Client: The site on this response regulator, from an unclassified Rhizobium, mixes exposed aromatic rings with charged side chains. How does a binder cover the greasy parts without stranding the charges?
The target, possibly one domain of the protein, is: MTTPLALDGCAVLVVEDNYFVAVDTQRTLITAGAVVFGPAANEQDAMRMMQTMSPTFAVVDVNLGQGPSFHVAEALADRGVPFIFVTGYSDLDAPDRFKDIVRIEKPAPMENIVNELHRMKKDILARPS
The starting minibinder, 79 residues long, is: SKEFFEEVKKKLVRRKPEYEEYFLKYIKKKNPNIDEETLKEIFEAVYEALFIIVDISKSEEEFKRLAFELIDKFKELLK

A model of the two together, with the target as the first chain:
């Protein structure tokens, strides 16, 4: 008897430069049924993975050690990949195009990340075609 | 690729307080009775091992795999 996991069928790109957070995020997402791309610890890695892989979602830290940058978010949006931010307070000045993107404040409880991606998955599956 | 490993070393040094803070919070959440000085000693061992992994890794992909395995195994042992 097999119960579907919350993130079955999802391929999630994780963009996070803190190796300890990245490991925890990856493990949590895999346990929830996702395939994890990366984790990518810098913008160059994240861009490369978007170009060579087909993520269904992304979890993005806007600060990869050099202050807030929205280059990864812009690339995800241009490719039509839904994503959430995992952010600190200093990252509150997002461009207008990202004002409605879900933001989970650090330190993020891992179940909140899973729950939000699951909600986004359900929203996508409910869309009229 | 030598530039990659030099940048990793710089990041490990620069971000050490953040790495330690996250590691200690994670372990305390899972093991509330464990002594904080013991947790700090374990973190130092993991942190030092990351430098060893930088030195022995032959590629970016190998470094990421070994670093992630190291961190994950220490977290599992402390459950």

Consultant: Its three helices surround the target's Tyr19 and Phe20, with the target's Asp17, Asp24, Arg27 and Asp45 nearby. The structures and binding effects, however believable, are computed rather than measured. Each mutant carries one change in the binder and is compared with the parent, the best design so far.

Client: Leu50, in helix 2, rests against the target's Phe20. Where is L50F predicted to stand relative to the parent?

Consultant: Behind it. The mutant has no reliable docked structure. The space beside that target ring may fit leucine but be too tight for another ring.

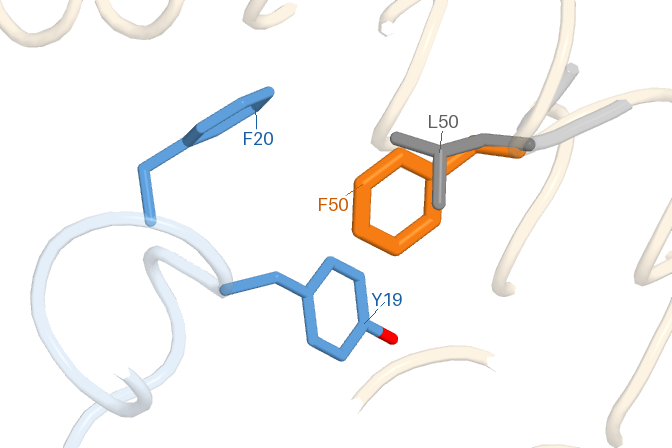
L50F overlaid on the parent's pose near target Tyr19 and Phe20, with the old side chain gray, the new one orange and target residues blue. Each close-up shows one of several predicted models, with close polar atoms joined by dashes; the discussion ignores those that don't recur across predictions.

Client: Phe63, in helix 3, packs against the target's Tyr19. Does F63A leave predicted binding unchanged?

Consultant: No, it drops sharply, and the binder's placement becomes uncertain. Alanine probably leaves a hollow where a ring covers the target's tyrosine.

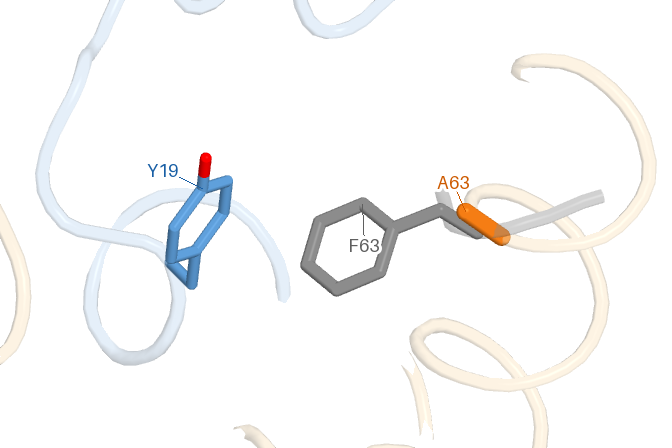
F63A overlaid on the parent's pose, beside target Tyr19.

Client: Asn33 sits in a loop, without lasting target contact. Comment on whether N33K favours or disfavours binding.

Consultant: It is predicted to do neither. Lysine also stays clear of the target, so its charge presumably has little to act on. The parent keeps asparagine.

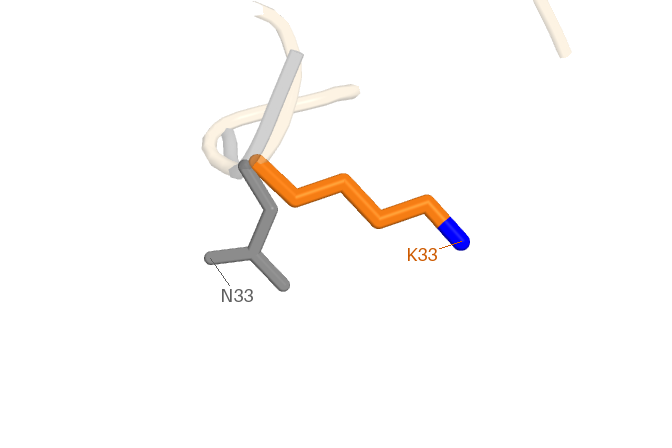
N33K, with no target residue close enough to draw.

Client: Phe68, in helix 3, lies on the target's Ala22, Val23, Gln26 and Pro39. Suppose I say F68Y would impair recognition. True?

Consultant: Not true; predicted recognition improves, and this mutant becomes the parent. Tyrosine packs on the target's Tyr19, Ala22, Val23 and Pro39, and hydrogen-bonds to the Pro39 backbone. It seems to keep the ring's packing while adding a polar anchor. Elsewhere, binder Lys11 and Glu60 gain hydrogen bonds to the target's Asp17 backbone and Asn42 respectively, though binder Glu61 nears the like-charged target Asp45.

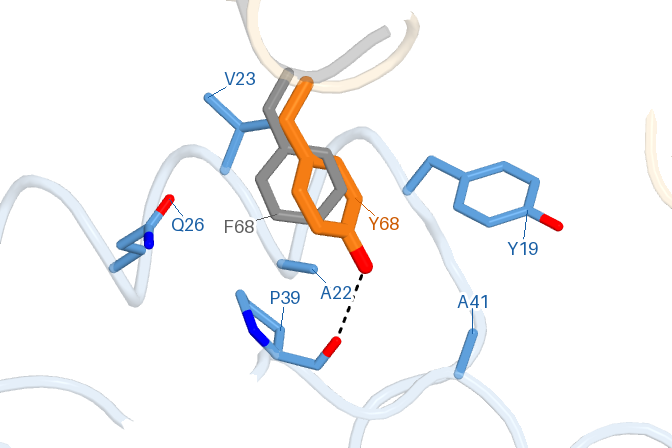
F68Y among target Tyr19, Ala22, Val23, Gln26 and Pro39.

Client: Ile71, in helix 3, touches the target's Tyr19, Phe20 and Val23. What would you anticipate from I71V?

Consultant: A steep decline in predicted binding. Valine still meets the target's Phe20 and Val23 but misses Tyr19, and binder Lys11 and Leu50 lose packing too. Removing a single carbon apparently loosens the centre of the interface.

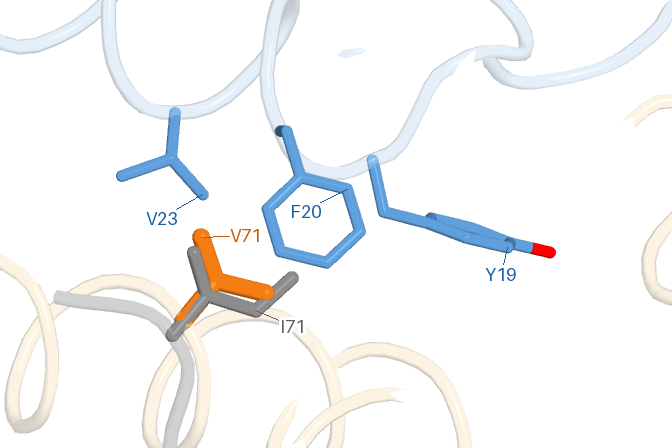
I71V facing target Tyr19, Phe20 and Val23.

Client: Phe23, in helix 1, leans on the target's Phe20. How does F23I compare with the parent?

Consultant: It falls behind in the predictions. Isoleucine still reaches that ring, but contacts lapse elsewhere, including binder Tyr26 against target Asp24. A flat aromatic side chain may hold this region together better than a branched one.

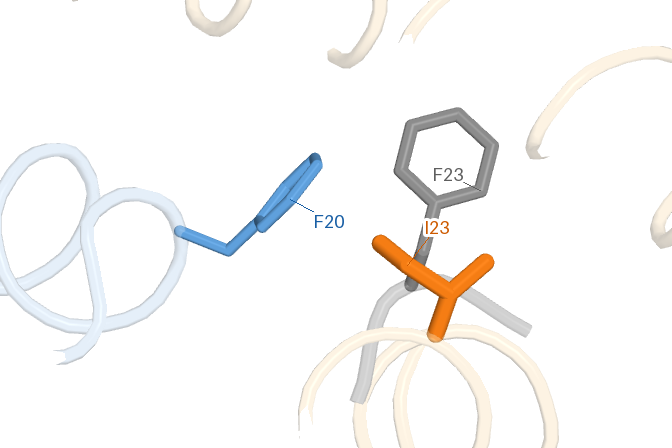
F23I beside target Phe20.

Client: Arg14, in helix 1, only grazes the target's Gly65. Is binding expected to stay the same with R14Y?

Consultant: No, it is expected to go down. Tyrosine finds no steady partner. Binder Tyr19 gains a hydrogen bond to the target's Asp17 backbone, while binder Glu60 and Lys64 lose hydrogen bonds to the target. The local contacts don't explain the decline.

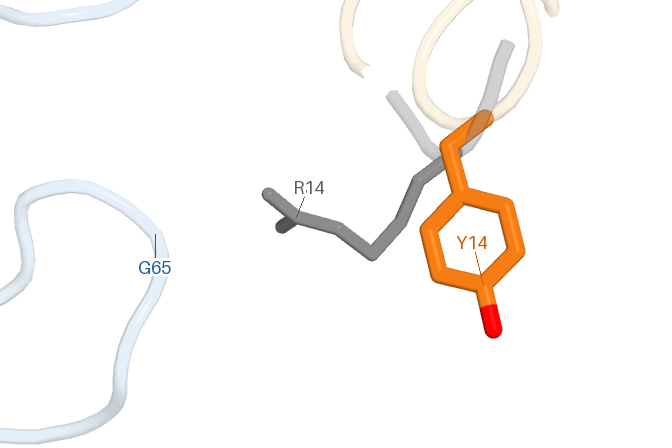
R14Y near target Gly65.

Client: Tyr22, in helix 1, packs on the target's Phe20, Val21 and Asp24, and hydrogen-bonds to that aspartate. Does Y22F favour or disfavour binding?

Consultant: It strongly disfavours predicted binding. The ring stays on the target's Phe20 and Val21, but the Asp24 contact disappears, as does binder Tyr68's bond to the target's Pro39 backbone. Only a hydroxyl is removed, so its pairing with the carboxylate likely matters greatly.

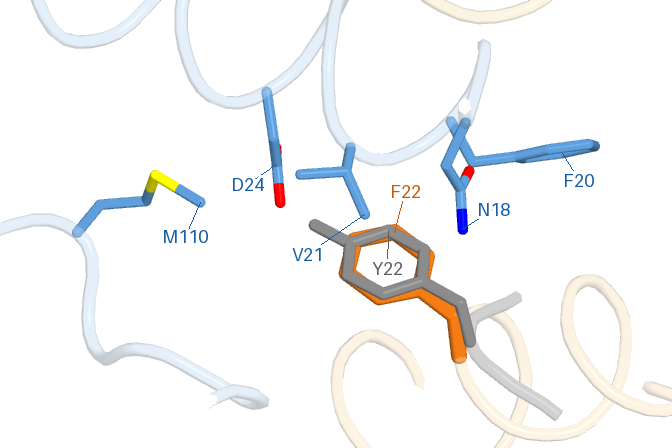
Y22F near target Phe20, Val21 and Asp24.

Client: Tyr68 covers the target's Tyr19, Ala22, Val23 and Pro39, bonding to the Pro39 backbone. True or false: Y68R would impair recognition.

Consultant: True, and severely in the predictions, with no trustworthy pose. Arginine can donate hydrogen bonds, but it probably makes a poor cover for this largely nonpolar patch, where its charge would be costly to bury.

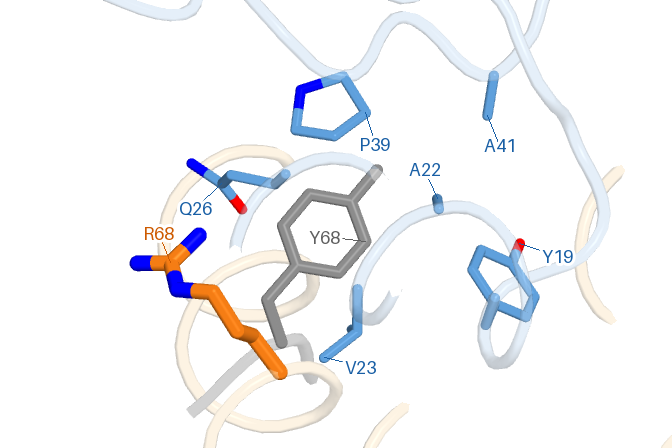
Y68R near target Tyr19, Ala22, Val23 and Pro39.

Client: The binder's own Tyr19, in helix 1, sits against the target's Asn18 and Phe20. What outcome would you expect from Y19D?

Consultant: A large fall in computed binding, without a dependable docked structure. Aspartate removes the ring and would put negative charge beside a hydrophobic group, not far from the target's Asp17. Either could be responsible.

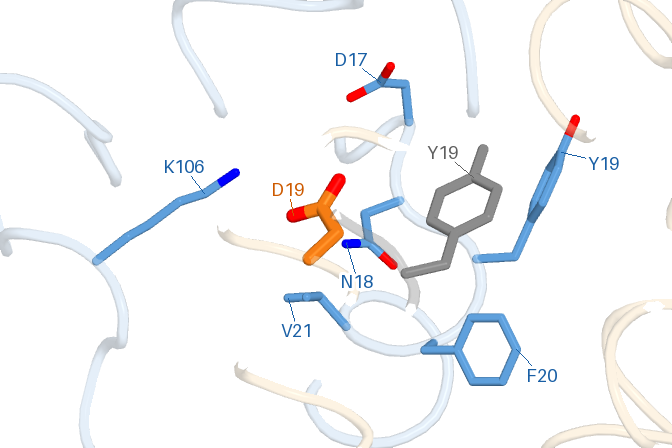
Y19D overlaid on the parent's pose, near target Asp17, Asn18, Tyr19 and Phe20.

Client: Lys11, in helix 1, hydrogen-bonds to the target's Asp17 backbone and Tyr19, and also packs on that tyrosine. Where does K11A stand?

Consultant: Far behind the parent in predicted binding, with its placement unresolved. Lysine seems to do two jobs, laying its carbon chain along the ring and bonding through its amine. Alanine can do neither.

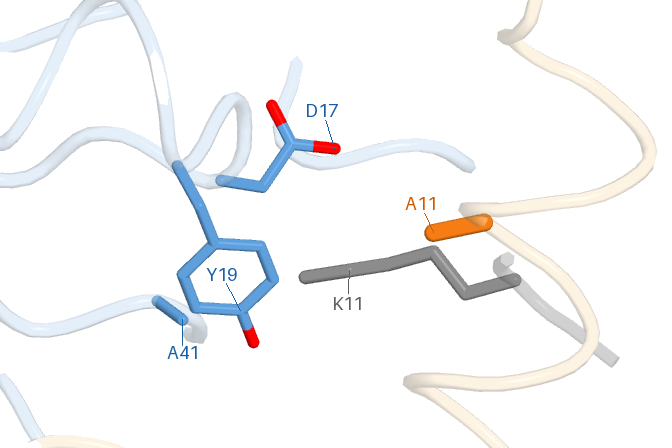
K11A near target Asp17, Tyr19 and Ala41.

Client: Back to Tyr68, with its ring on the target's nonpolar patch and its bond to the Pro39 backbone. Does Y68Q leave binding unchanged?

Consultant: No, predicted binding plunges, and no convincing pose emerges. Glutamine is neutral, so arginine's charge is unlikely to be the whole story. Taken together, phenylalanine, tyrosine, arginine and glutamine suggest that the ring comes first, and a hydrogen bond helps on top of it.

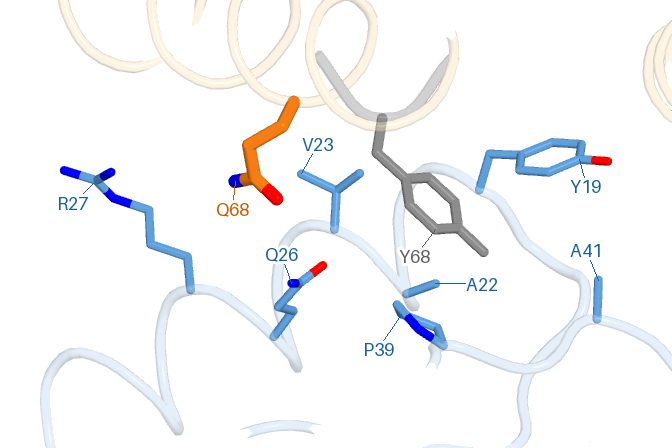
Y68Q near target Tyr19, Ala22, Val23 and Pro39.

Client: Tyr22, again, spans the target's Phe20 and Val21 and bonds to Asp24. Comment on the effect of Y22I.

Consultant: It heavily disfavours modelled binding and leaves the docking uncertain. Isoleucine has neither ring nor hydroxyl. As with phenylalanine, hydrophobic bulk alone appears insufficient here.

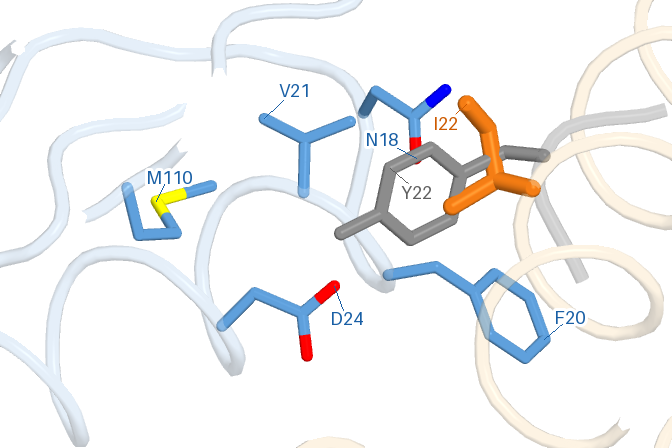
Y22I near target Phe20, Val21 and Asp24.

Client: Lys79, at the binder's C-terminus, lies close to the target's Arg27, another positive charge. Would it be true to say K79E impairs recognition?

Consultant: No, recognition is predicted to improve, and the change is carried forward. Glutamate forms a salt bridge with that arginine, plausibly turning repulsion into attraction.

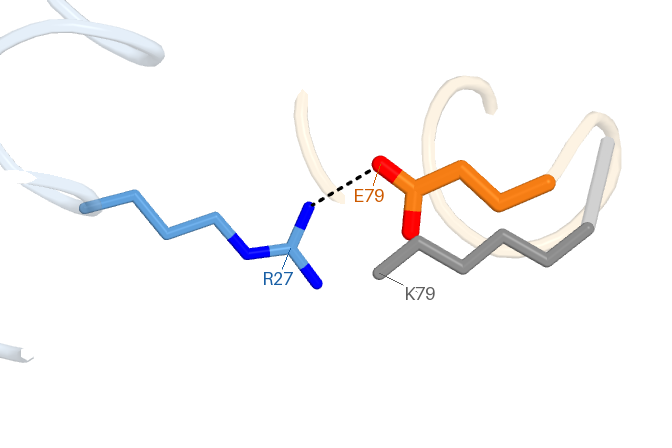
K79E beside target Arg27.

Client: Lys64, in helix 3, forms a salt bridge with the target's Asp45 and a hydrogen bond to its Pro39 backbone. What do you anticipate from K64L?

Consultant: An improvement in predicted binding, so leucine joins the parent. It gives up both polar links and packs on the target's Tyr19. Exposed salt bridges often earn little because water competes for both partners, and covering more of the ring may be worth more.

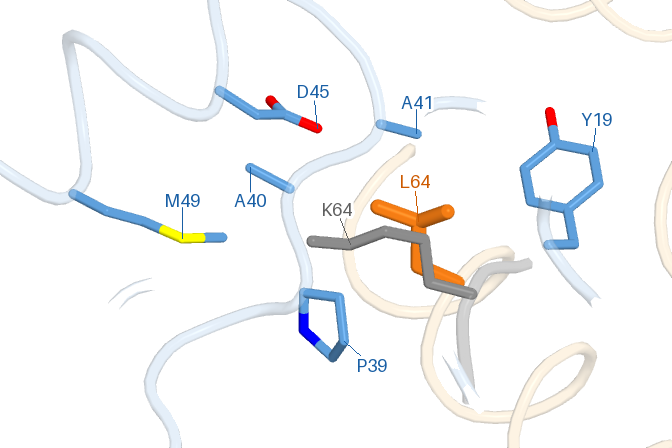
K64L among target Tyr19, Pro39, Ala41 and Asp45.

Client: Lys75, in helix 3, hydrogen-bonds to the backbone of the target's Phe20. Where does K75Y land relative to the parent?

Consultant: Ahead of it in the predictions, and this change is kept too. Tyrosine preserves the backbone bond and adds packing on the target's Val23, Asp24 and Arg27, although binder Asp72 loses touch with Val23. The broader contact probably helps, as may removing a positive charge near that arginine.

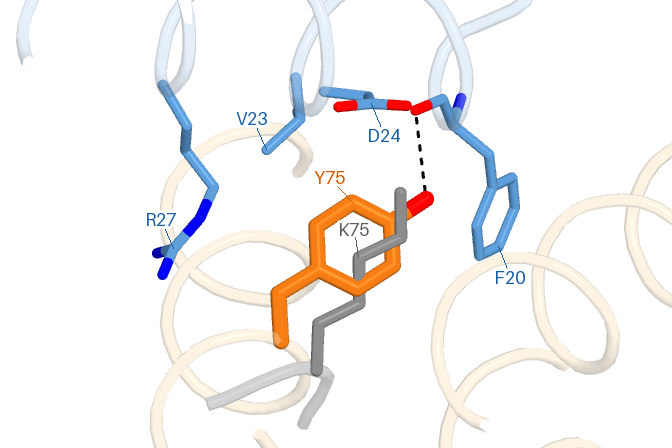
K75Y against target Phe20, Val23, Asp24 and Arg27.

Client: Glu76, in helix 3, now just brushes the target's Arg27. Does E76Q leave binding as it is?

Consultant: Yes, predicted binding is essentially unchanged, and glutamate stays. Glutamine makes the same marginal contact. With binder Asp72 and Glu79 already pairing with the arginine, this charge may be dispensable.

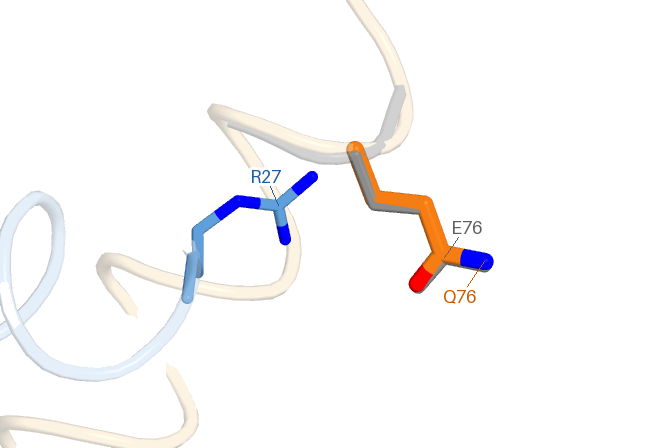
E76Q near target Arg27.

Client: Return to Phe23, which rests on the target's Phe20. Is F23E favourable or unfavourable for binding?

Consultant: Unfavourable, according to the predictions. Glutamate hardly reaches the ring. Binder Tyr47 picks up contact with it, but binder Tyr26 loses a hydrogen bond to target Arg27. Together with isoleucine, this suggests a preference for phenylalanine's broad, nonpolar face.

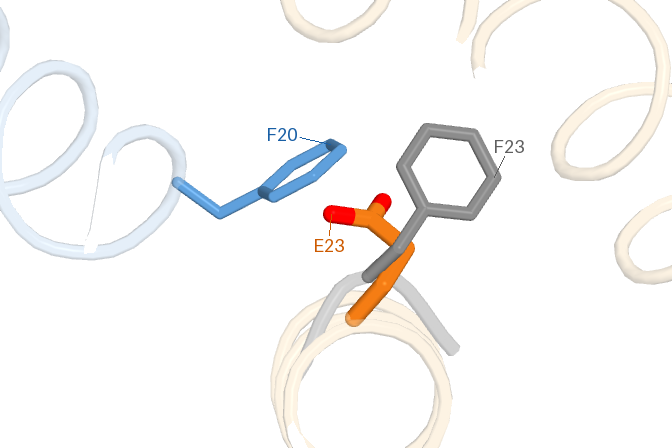
F23E beside target Phe20.

Client: Which design comes out best overall?

Consultant: The one combining F68Y, K79E, K64L and K75Y. It is predicted to bind far better than the start, with a confidently modelled interface.
Its sequence is: SKEFFEEVKKKLVRRKPEYEEYFLKYIKKKNPNIDEETLKEIFEAVYEALFIIVDISKSEEEFLRLAYELIDKFYELLE

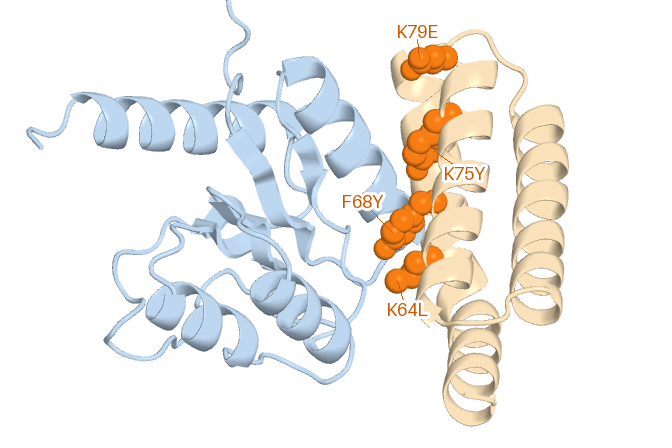
The final complex, with the target pale blue, the binder pale orange and the side chains that differ from the start as orange spheres.

Client: So what does this target want from a binder?

Consultant: The predictions favour a close-fitting hydrophobic enclosure for its Tyr19 and Phe20. On the binder, Lys11, Phe63 and Leu64 cover the target's tyrosine, Tyr19, Phe23 and Leu50 meet its phenylalanine, and Ile71 spans both. Around these, they favour binder side chains that both pack and hydrogen-bond: Tyr22 to the target's Asp24, Tyr68 to its Pro39 backbone, Tyr75 to its Phe20 backbone and Lys11 to its Asp17 backbone. Near the target's Arg27, they prefer an acid at binder position 79, while the substitutions at 33 and 76 make little difference.

They argue against shrinking binder residues 11, 63 or 71, enlarging Leu50 to a ring, replacing Arg14 with tyrosine, removing Tyr22's hydroxyl, or giving up the rings at 19, 23 and 68.